Sequence changes in a minibinder against an HK97 gp10 family phage protein

The target is a bacterial phage protein of the HK97 gp10 family, or possibly one domain of it.

Target sequence: MMNSPFQRAIQDIRARRKRAVEEVCLIVEADAKQLCPVDTGTLKRSITHKVKDEENKTLGAVGSNVEYAYWAERHTPYLEPAVDQNQQVIINRIEEVFQS

Starting minibinder: ESEIEIEIEEDPENGILIVKLTLKIKTPSGKVLLEIPLNLEIRKEGDTFEISADQSNFTEEELEEEEQ

Folding the sequences together gives this model.
Amino acid sequence: MMNSPFQRAIQDIRARRKRAVEEVCLIVEADAKQLCPVDTGTLKRSITHKVKDEENKTLGAVGSNVEYAYWAERHTPYLEPAVDQNQQVIINRIEEVFQS
Amino acid sequence: ESEIEIEIEEDPENGILIVKLTLKIKTPSGKVLLEIPLNLEIRKEGDTFEISADQSNFTEEELEEEEQ
């Protein structure tokens, strides 16, 4: 088996990549729930995230699958401000994940 | 020890946040053994936000070069 110090470092970075995407998803999800209109409690509870890790890429998604989520975002945005308001927090969290 | 370089690009029309990272793997003496550029992107996809972290410069070809 061709294991090298570089391969172990690469696998460690892949694990940190996955953690970074998960942490970003959690930040966005948490603030989206706070910004979500309260008269749509079902929507607030349905906001969630998913993470899919692949060899060269990690994907995360934050949102909701309830029927009226599209209408809610267009009339009283909650996902977009969750990102815009947290840009520095997101950057700081990514840095923390990649620090040894 | 790792060293990270961060560059931020934003596309306000689409709510995109781009965080570019260069992770440097160094010896204790400061010699750089490996540089890993990472591109983390947040973009709006309809009623969801997609977060992707892409390491497209990591290929099997690159690993073979290090053995020679």
């Amino acid at each position: 088996m061709m294991n090298s110090p570089f391969q172990r470092a690469i696998q460690d970075i892949r694990a940190r990549r996955k953690r970074a995407v998960e942490e970003v998803c959690l930040i966005v999800e948490a603030d989206a729930k706070q910004l979500c209109p309260v008269d749509t409690g079902t929507l607030k509870r349905s906001i969630t995230h998913k993470v899919k890790d692949e060899e060269n890429k990690t994907l995360g998604a934050v949102g909701s699958n309830v029927e009226y989520a599209y209408w809610a975002e267009r009339h009283t945005p909650y996902l977009e401000p969750a990102v815009d308001q947290n840009q520095q927090v997101i950057i700081n969290r990514i840095e923390e994940v990649f620090q040894s | 020890e790792s060293e990270i370089e961060i560059e931020i690009e934003e596309d306000p029309e689409n709510g995109i946040l781009i965080v570019k990272l260069t992770l440097k793997i160094k010896t204790p003496s400061g010699k750089v053994l490996l540089e890993i550029p990472l591109n983390l992107e947040i973009r709006k996809e309809g009623d969801t936000f997609e977060i992707s972290a892409d390491q497209s410069n990591f290929t099997e070809e690159e690993l073979e070069e290090e053995e020679q």

All structures and outcomes here are computed predictions, not measurements.

The first variant is T48N + A53L, and predicted binding is reduced. In the starting binder's fourth strand, Thr48 only grazes the target, while Ala53 lies against target Arg17 and pairs its backbone with target Thr58. The variant cannot be placed reliably. Leucine may crowd that site, but the changes are not separated. The start remains the working design.

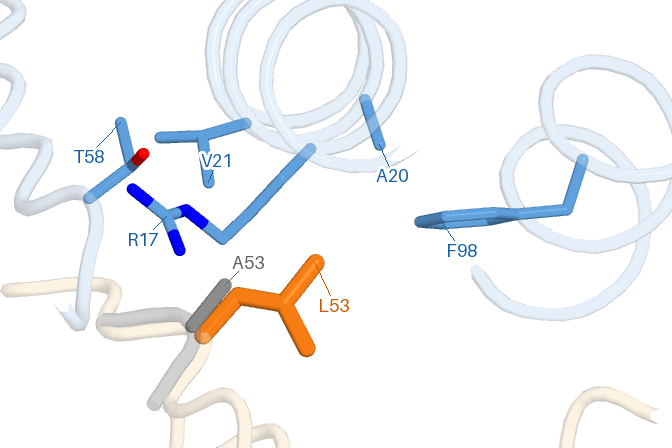
A53L near target Arg17 and Thr58, with the old side chain gray, the new one orange and target residues blue. Dashes in these pictures mark polar contacts in a single prediction; the text follows the consensus of the predictions, so the two can differ.

With K44I + D47S, predicted binding is improved. In the binder's third strand, Lys44 gives up a salt bridge to target Glu80, and isoleucine instead rests against target Leu79, Glu80 and Val83. In the adjoining loop, Ser47 keeps target Tyr70 and adds Ala69. Binder Phe49 also gains target Val24, Val28 and Val62, so better nonpolar packing is a plausible cause. Both changes enter the working design.

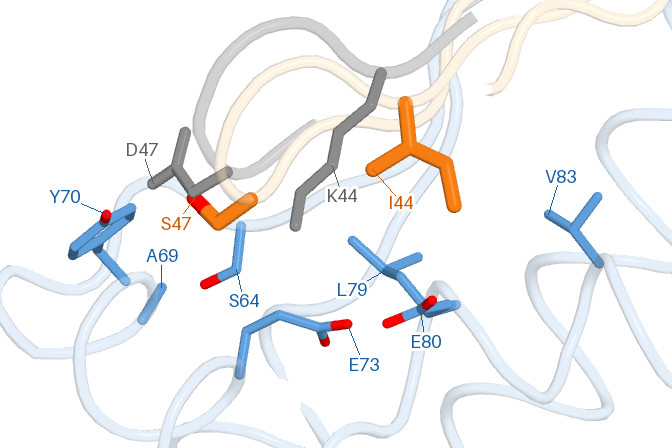
K44I and D47S beside target Ala69, Tyr70, Leu79, Glu80 and Val83.

L38E is predicted to be deleterious and is dropped. Leu38, in the binder's third strand, touches target Arg17 and Phe98; glutamate loses both and meets only target Ile13. It forms no salt bridge with the arginine, which suggests that this site suits a hydrocarbon better than a charge.

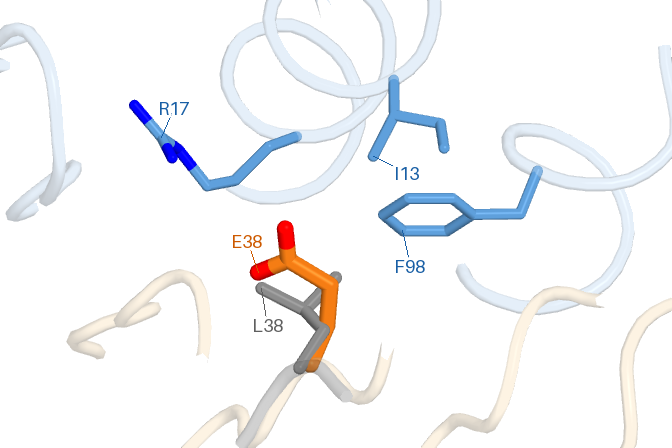
L38E with target Ile13, Arg17 and Phe98.

L17R + L23Y + E50D leaves predicted binding unchanged and is not kept. In the binder's second strand, Arg17 has less contact with target Gln87 than leucine does, and Tyr23 retains target Ile13 but loses Phe98. Binder position 50 skims target Gly60 and Ala61 with either acid.

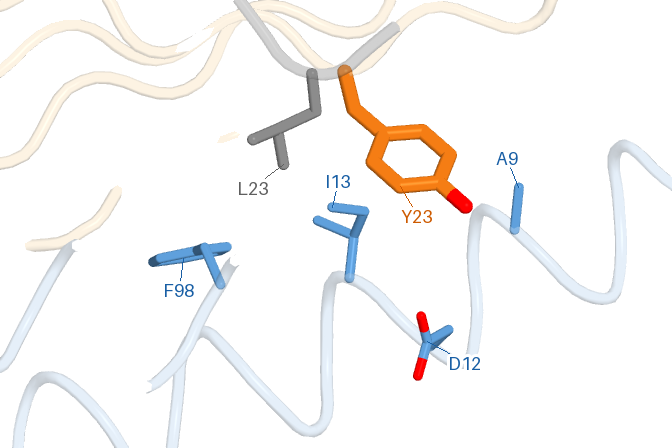
L23Y near target Ile13 and Phe98.

For L17K + I44K + T48H, predicted binding is reduced. Binder Lys17 forms a salt bridge with target Asp84, Lys44 bridges to target Glu73 and Glu80, and His48 settles against target Val62 through Ser64. However, position 44 loses target Leu79 and Val83, and binder Phe49 loses target Val24. The salt bridges may not repay that lost packing, since charges at a surface compete with water. The working design stands.

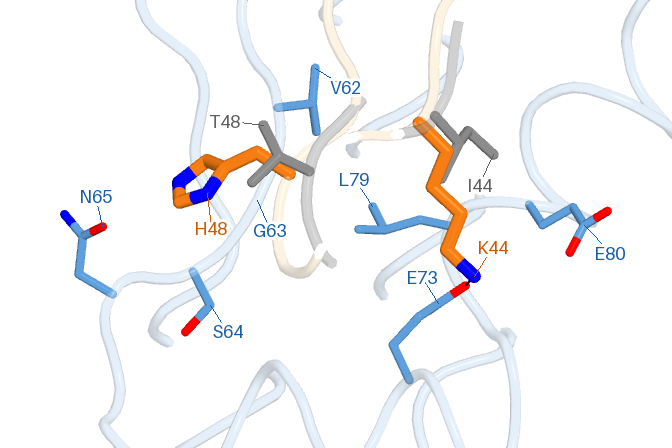
I44K and T48H near target Val62, Ser64, Glu73 and Glu80.

F49Y + I51V + A53R is predicted to be deleterious and is set aside. The original binder residues all form backbone hydrogen bonds with a target strand, at Val62, Gly60 and Thr58 respectively, and Phe49 and Ile51 also cover nonpolar target residues, including Val24. The variant docks differently and loses this pairing: Tyr49 moves to target Ala9 and Asp12, Val51 to Ile13, and Arg53 to Glu95. The strand seems to need a close fit, though no single change can be blamed.

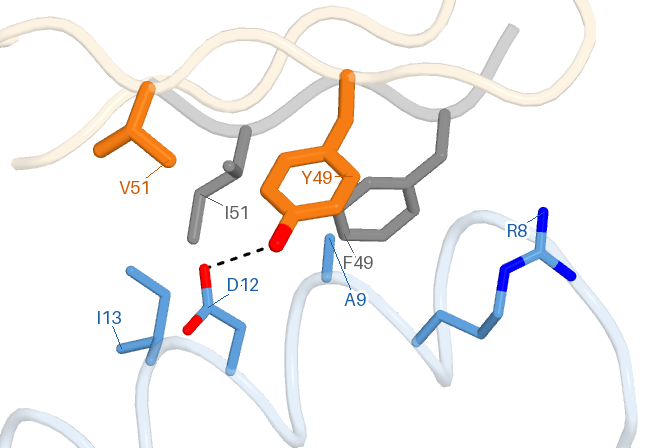
F49Y and I51V with target Ala9, Asp12 and Ile13, the old binder overlaid on the new pose.

With L34W + I44F + S47F, predicted binding is greatly reduced. Binder Leu34 only brushes target Ile10, whereas Ile44 and Ser47 fit against the target's Leu79 and Tyr70 patches. With aromatic rings at all three positions, no dependable complex emerges. Excess bulk is one possible reason, and the variant is discarded.

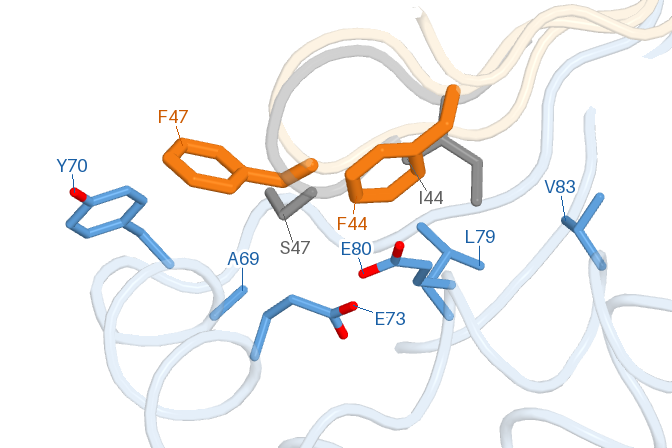
I44F and S47F near target Tyr70, Leu79 and Val83.

S47H is predicted to be neutral. Histidine touches target Ala69 and Tyr70 just as serine does, so this binder loop can apparently accommodate a ring. Serine stays in the working design.

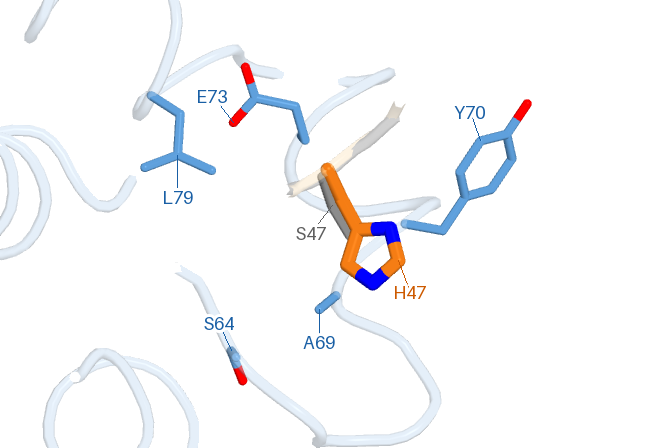
S47H beside target Ala69 and Tyr70.

S52E + F58Y leaves predicted binding unchanged and is not adopted. In the binder's fourth strand, the longer Glu52 reaches target Leu59, while Tyr58 loses phenylalanine's contact with target Ile10. These effects may cancel, or both may be minor.

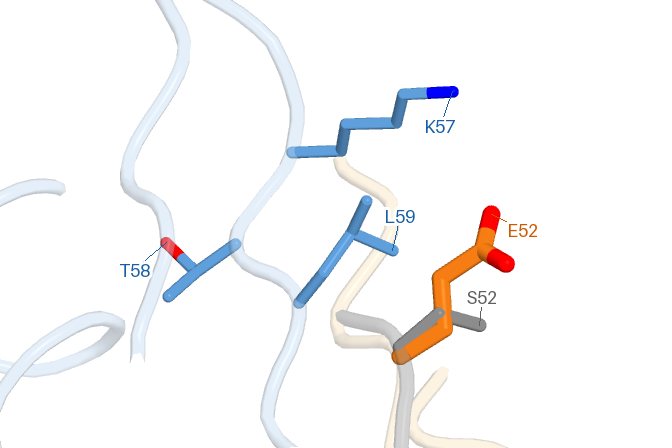
S52E beside target Lys57, Thr58 and Leu59.

L21V + E67I is predicted to be neutral, so the working design stands. Valine at binder position 21 keeps target Phe98 but loses Ile94, which binder Val19 picks up, perhaps in compensation. Binder position 67 has no lasting contact in either form.

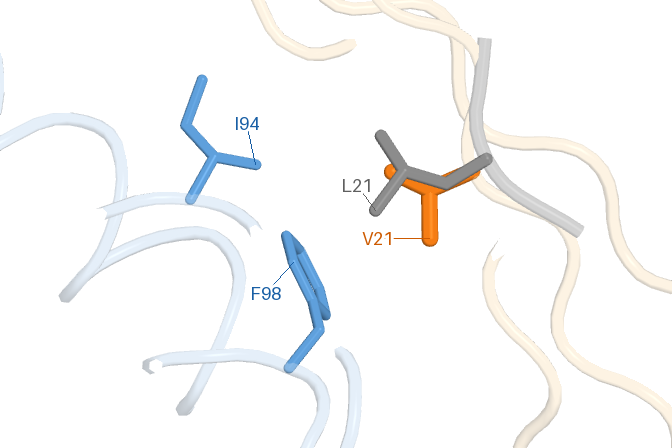
L21V with target Ile94 and Phe98.

With E10Y + L21P + L38V, predicted binding is improved, and all three changes are carried forward. Binder position 10 loses its contact with target Ile91, and Pro21 keeps target Phe98 but loses Ile94. Binder Leu17 and Val19 take up target Ile91 and Ile94, respectively. Val38, unlike the earlier glutamate, preserves contact with target Arg17 and Phe98. The smaller side chains may let the sheet settle differently, but the contacts do not clearly explain the gain.

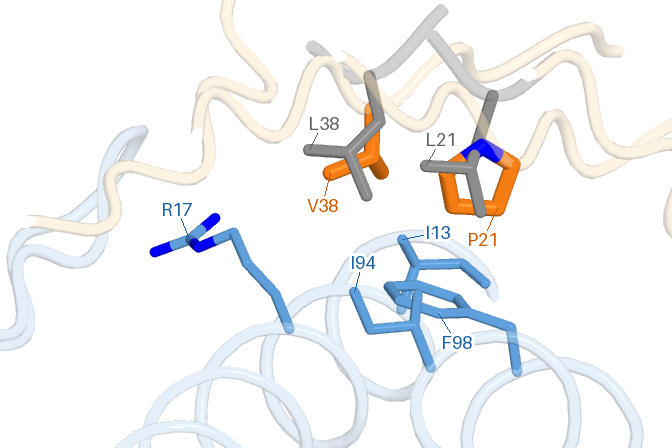
L21P and L38V near target Arg17, Ile94 and Phe98.

For P21L + S52Y, predicted binding is unchanged. Restored leucine at binder position 21 touches target Phe98 as proline does, suggesting that proline is not essential to the preceding gain. Binder Tyr52 spreads over target Lys57 and Leu59 without evident benefit. Neither change is kept.

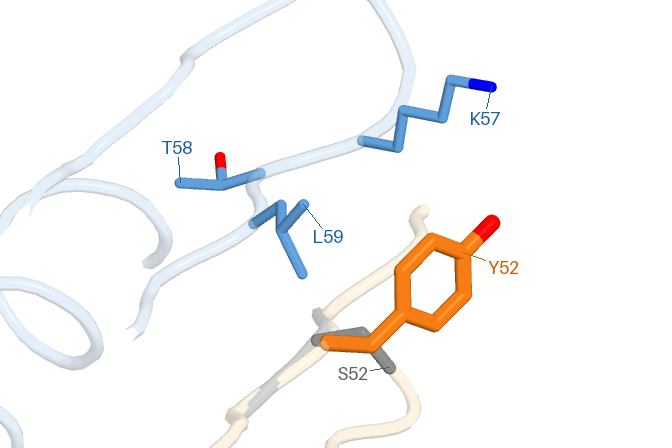
S52Y with target Lys57, Thr58 and Leu59.

L33K + E64Y is predicted to be beneficial and becomes the working design. Binder Lys33 touches target Phe6 as leucine does, presumably through its hydrocarbon stem, and position 64 in the binder's helix has no stable contact before or after. Elsewhere, binder Ile36 gains target Ala9, Gln55 gains a hydrogen bond to the backbone of target Arg14, and Ile25 loses target Phe6. The benefit may be indirect and cannot be assigned to either change.

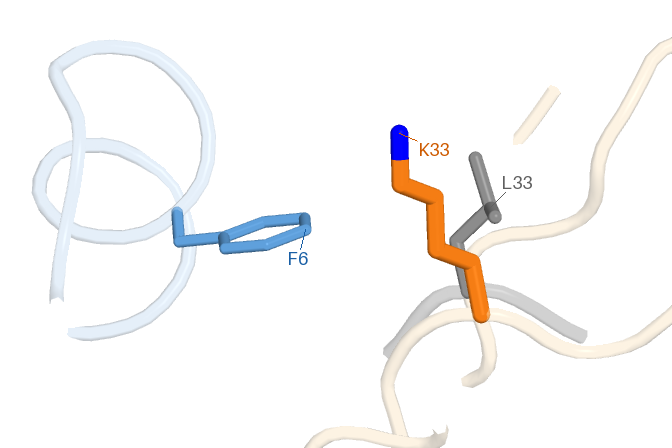
L33K beside target Phe6.

With S47L + F49R + E60K, predicted binding is sharply reduced, and the variant is dropped. The binder shifts: Leu47 leaves target Tyr70 for Glu73, Leu79 and Glu80, and Lys60 loses glutamate's contact with target Phe6. Arg49 lies against target Tyr70, abandoning phenylalanine's valine cluster and its backbone pairing with target Val62. A charge is poorly suited to that cluster, making F49R the likeliest cause, although it is not tested alone.

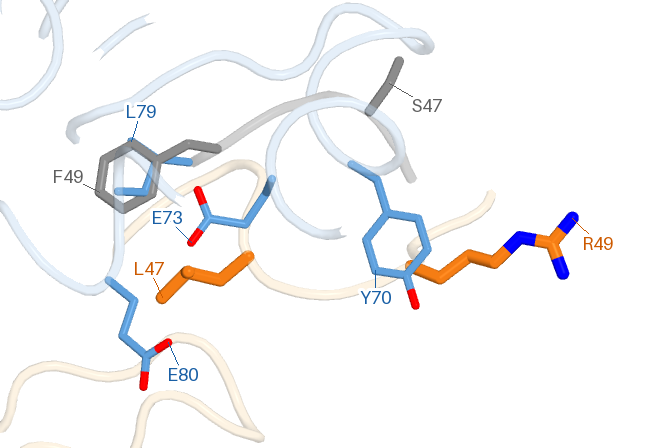
S47L and F49R with target Tyr70, Glu73, Leu79 and Glu80, the old binder overlaid on the new pose.

I4V + F58M is predicted to be neutral and is not retained. Val4, in the binder's first strand, still meets target Phe98 and Gln99, and binder Met58 still meets target Ile10. Both sites seem to tolerate a different nonpolar shape.

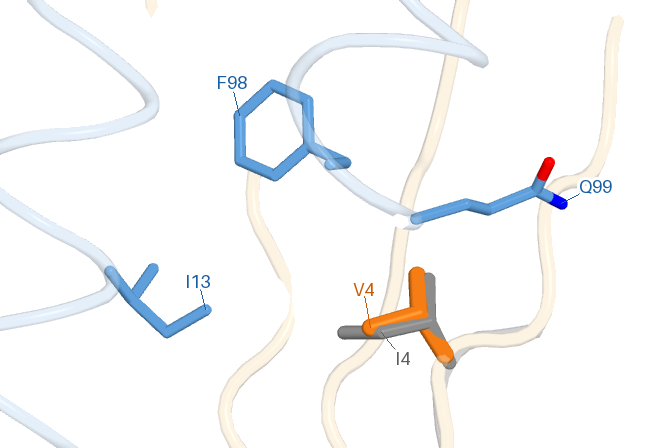
I4V near target Phe98 and Gln99.

K33V + F58M leaves predicted binding unchanged, and the working design stays as it is. Binder Val33 keeps target Phe6, and Met58 again keeps target Ile10. Leucine, lysine and valine all make the contact at position 33, so a positive charge there appears unnecessary.

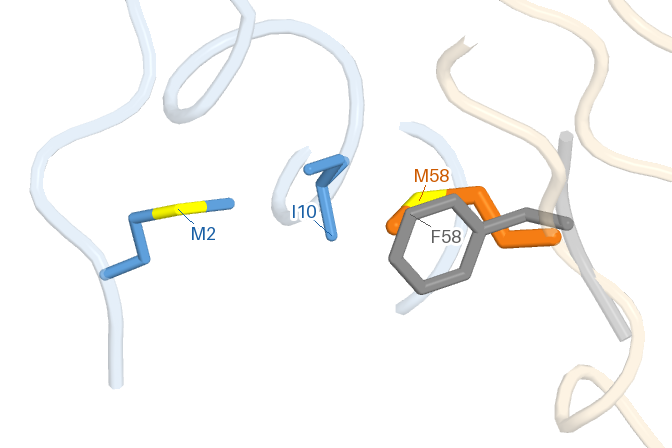
F58M with target Met2 and Ile10.

With N57T, predicted binding is improved, and the change is kept. Asn57, in the binder's fourth strand, has no persistent contact, whereas threonine takes over target Ile10 from binder Phe58. Binder Asp54 also gains a salt bridge to target Lys57. Threonine offers a methyl group and favors strand geometry, so it may both supply packing and steady the strand.

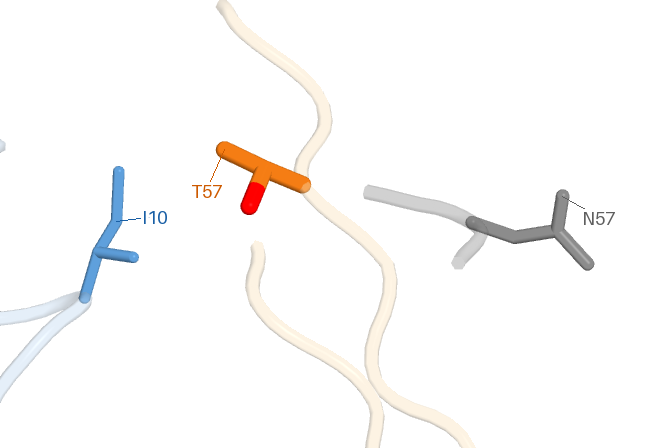
N57T beside target Ile10, the old binder overlaid on the new pose.

This last variant is the best overall, with a confidently modelled interface and predicted binding greatly improved over the start. It carries E10Y + L21P + L33K + L38V + K44I + D47S + N57T + E64Y.

Final sequence: ESEIEIEIEYDPENGILIVKPTLKIKTPSGKVKLEIPVNLEIRIEGSTFEISADQSTFTEEELYEEEQ

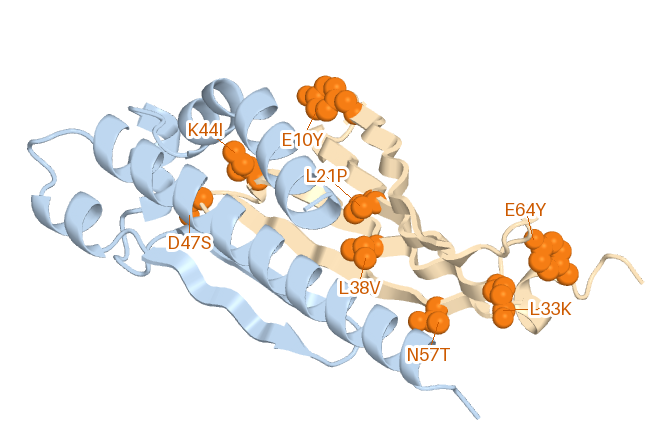
The final complex, with the target pale blue, the binder pale orange and side chains that differ from the start as orange spheres.

The predictions favor a binder that extends the target's sheet and covers the neighboring helices with mostly nonpolar side chains. Binder Phe49, Ile51 and Ala53 carry the strand pairing with target Val62, Gly60 and Thr58. The preferred pattern is a nonpolar ring at 49 for the valine cluster, a branched hydrocarbon at 51 for target Val21 and Val24, and a small residue at 53. Further along, binder Asp54 pairs with target Lys57, Gln55 hydrogen-bonds to target Arg17 and nearby backbone, and threonine is favored at 57, against target Ile10.

Across the helices, the predictions favor isoleucine at binder position 44 near target Val83, valine or leucine at 38 against target Arg17 and Phe98, and nonpolar residues at 4, 19, 21, 36 and 40 covering target Ile13, Ile94 and Phe98. Binder positions 33, 52 and 58 appear tolerant, and 47 accepts serine or histidine. The predictions disfavor glutamate at 38 and, less certainly because the changes come in groups, charge at 44 or 49, large residues at 53, and aromatic rings introduced together at 34, 44 and 47.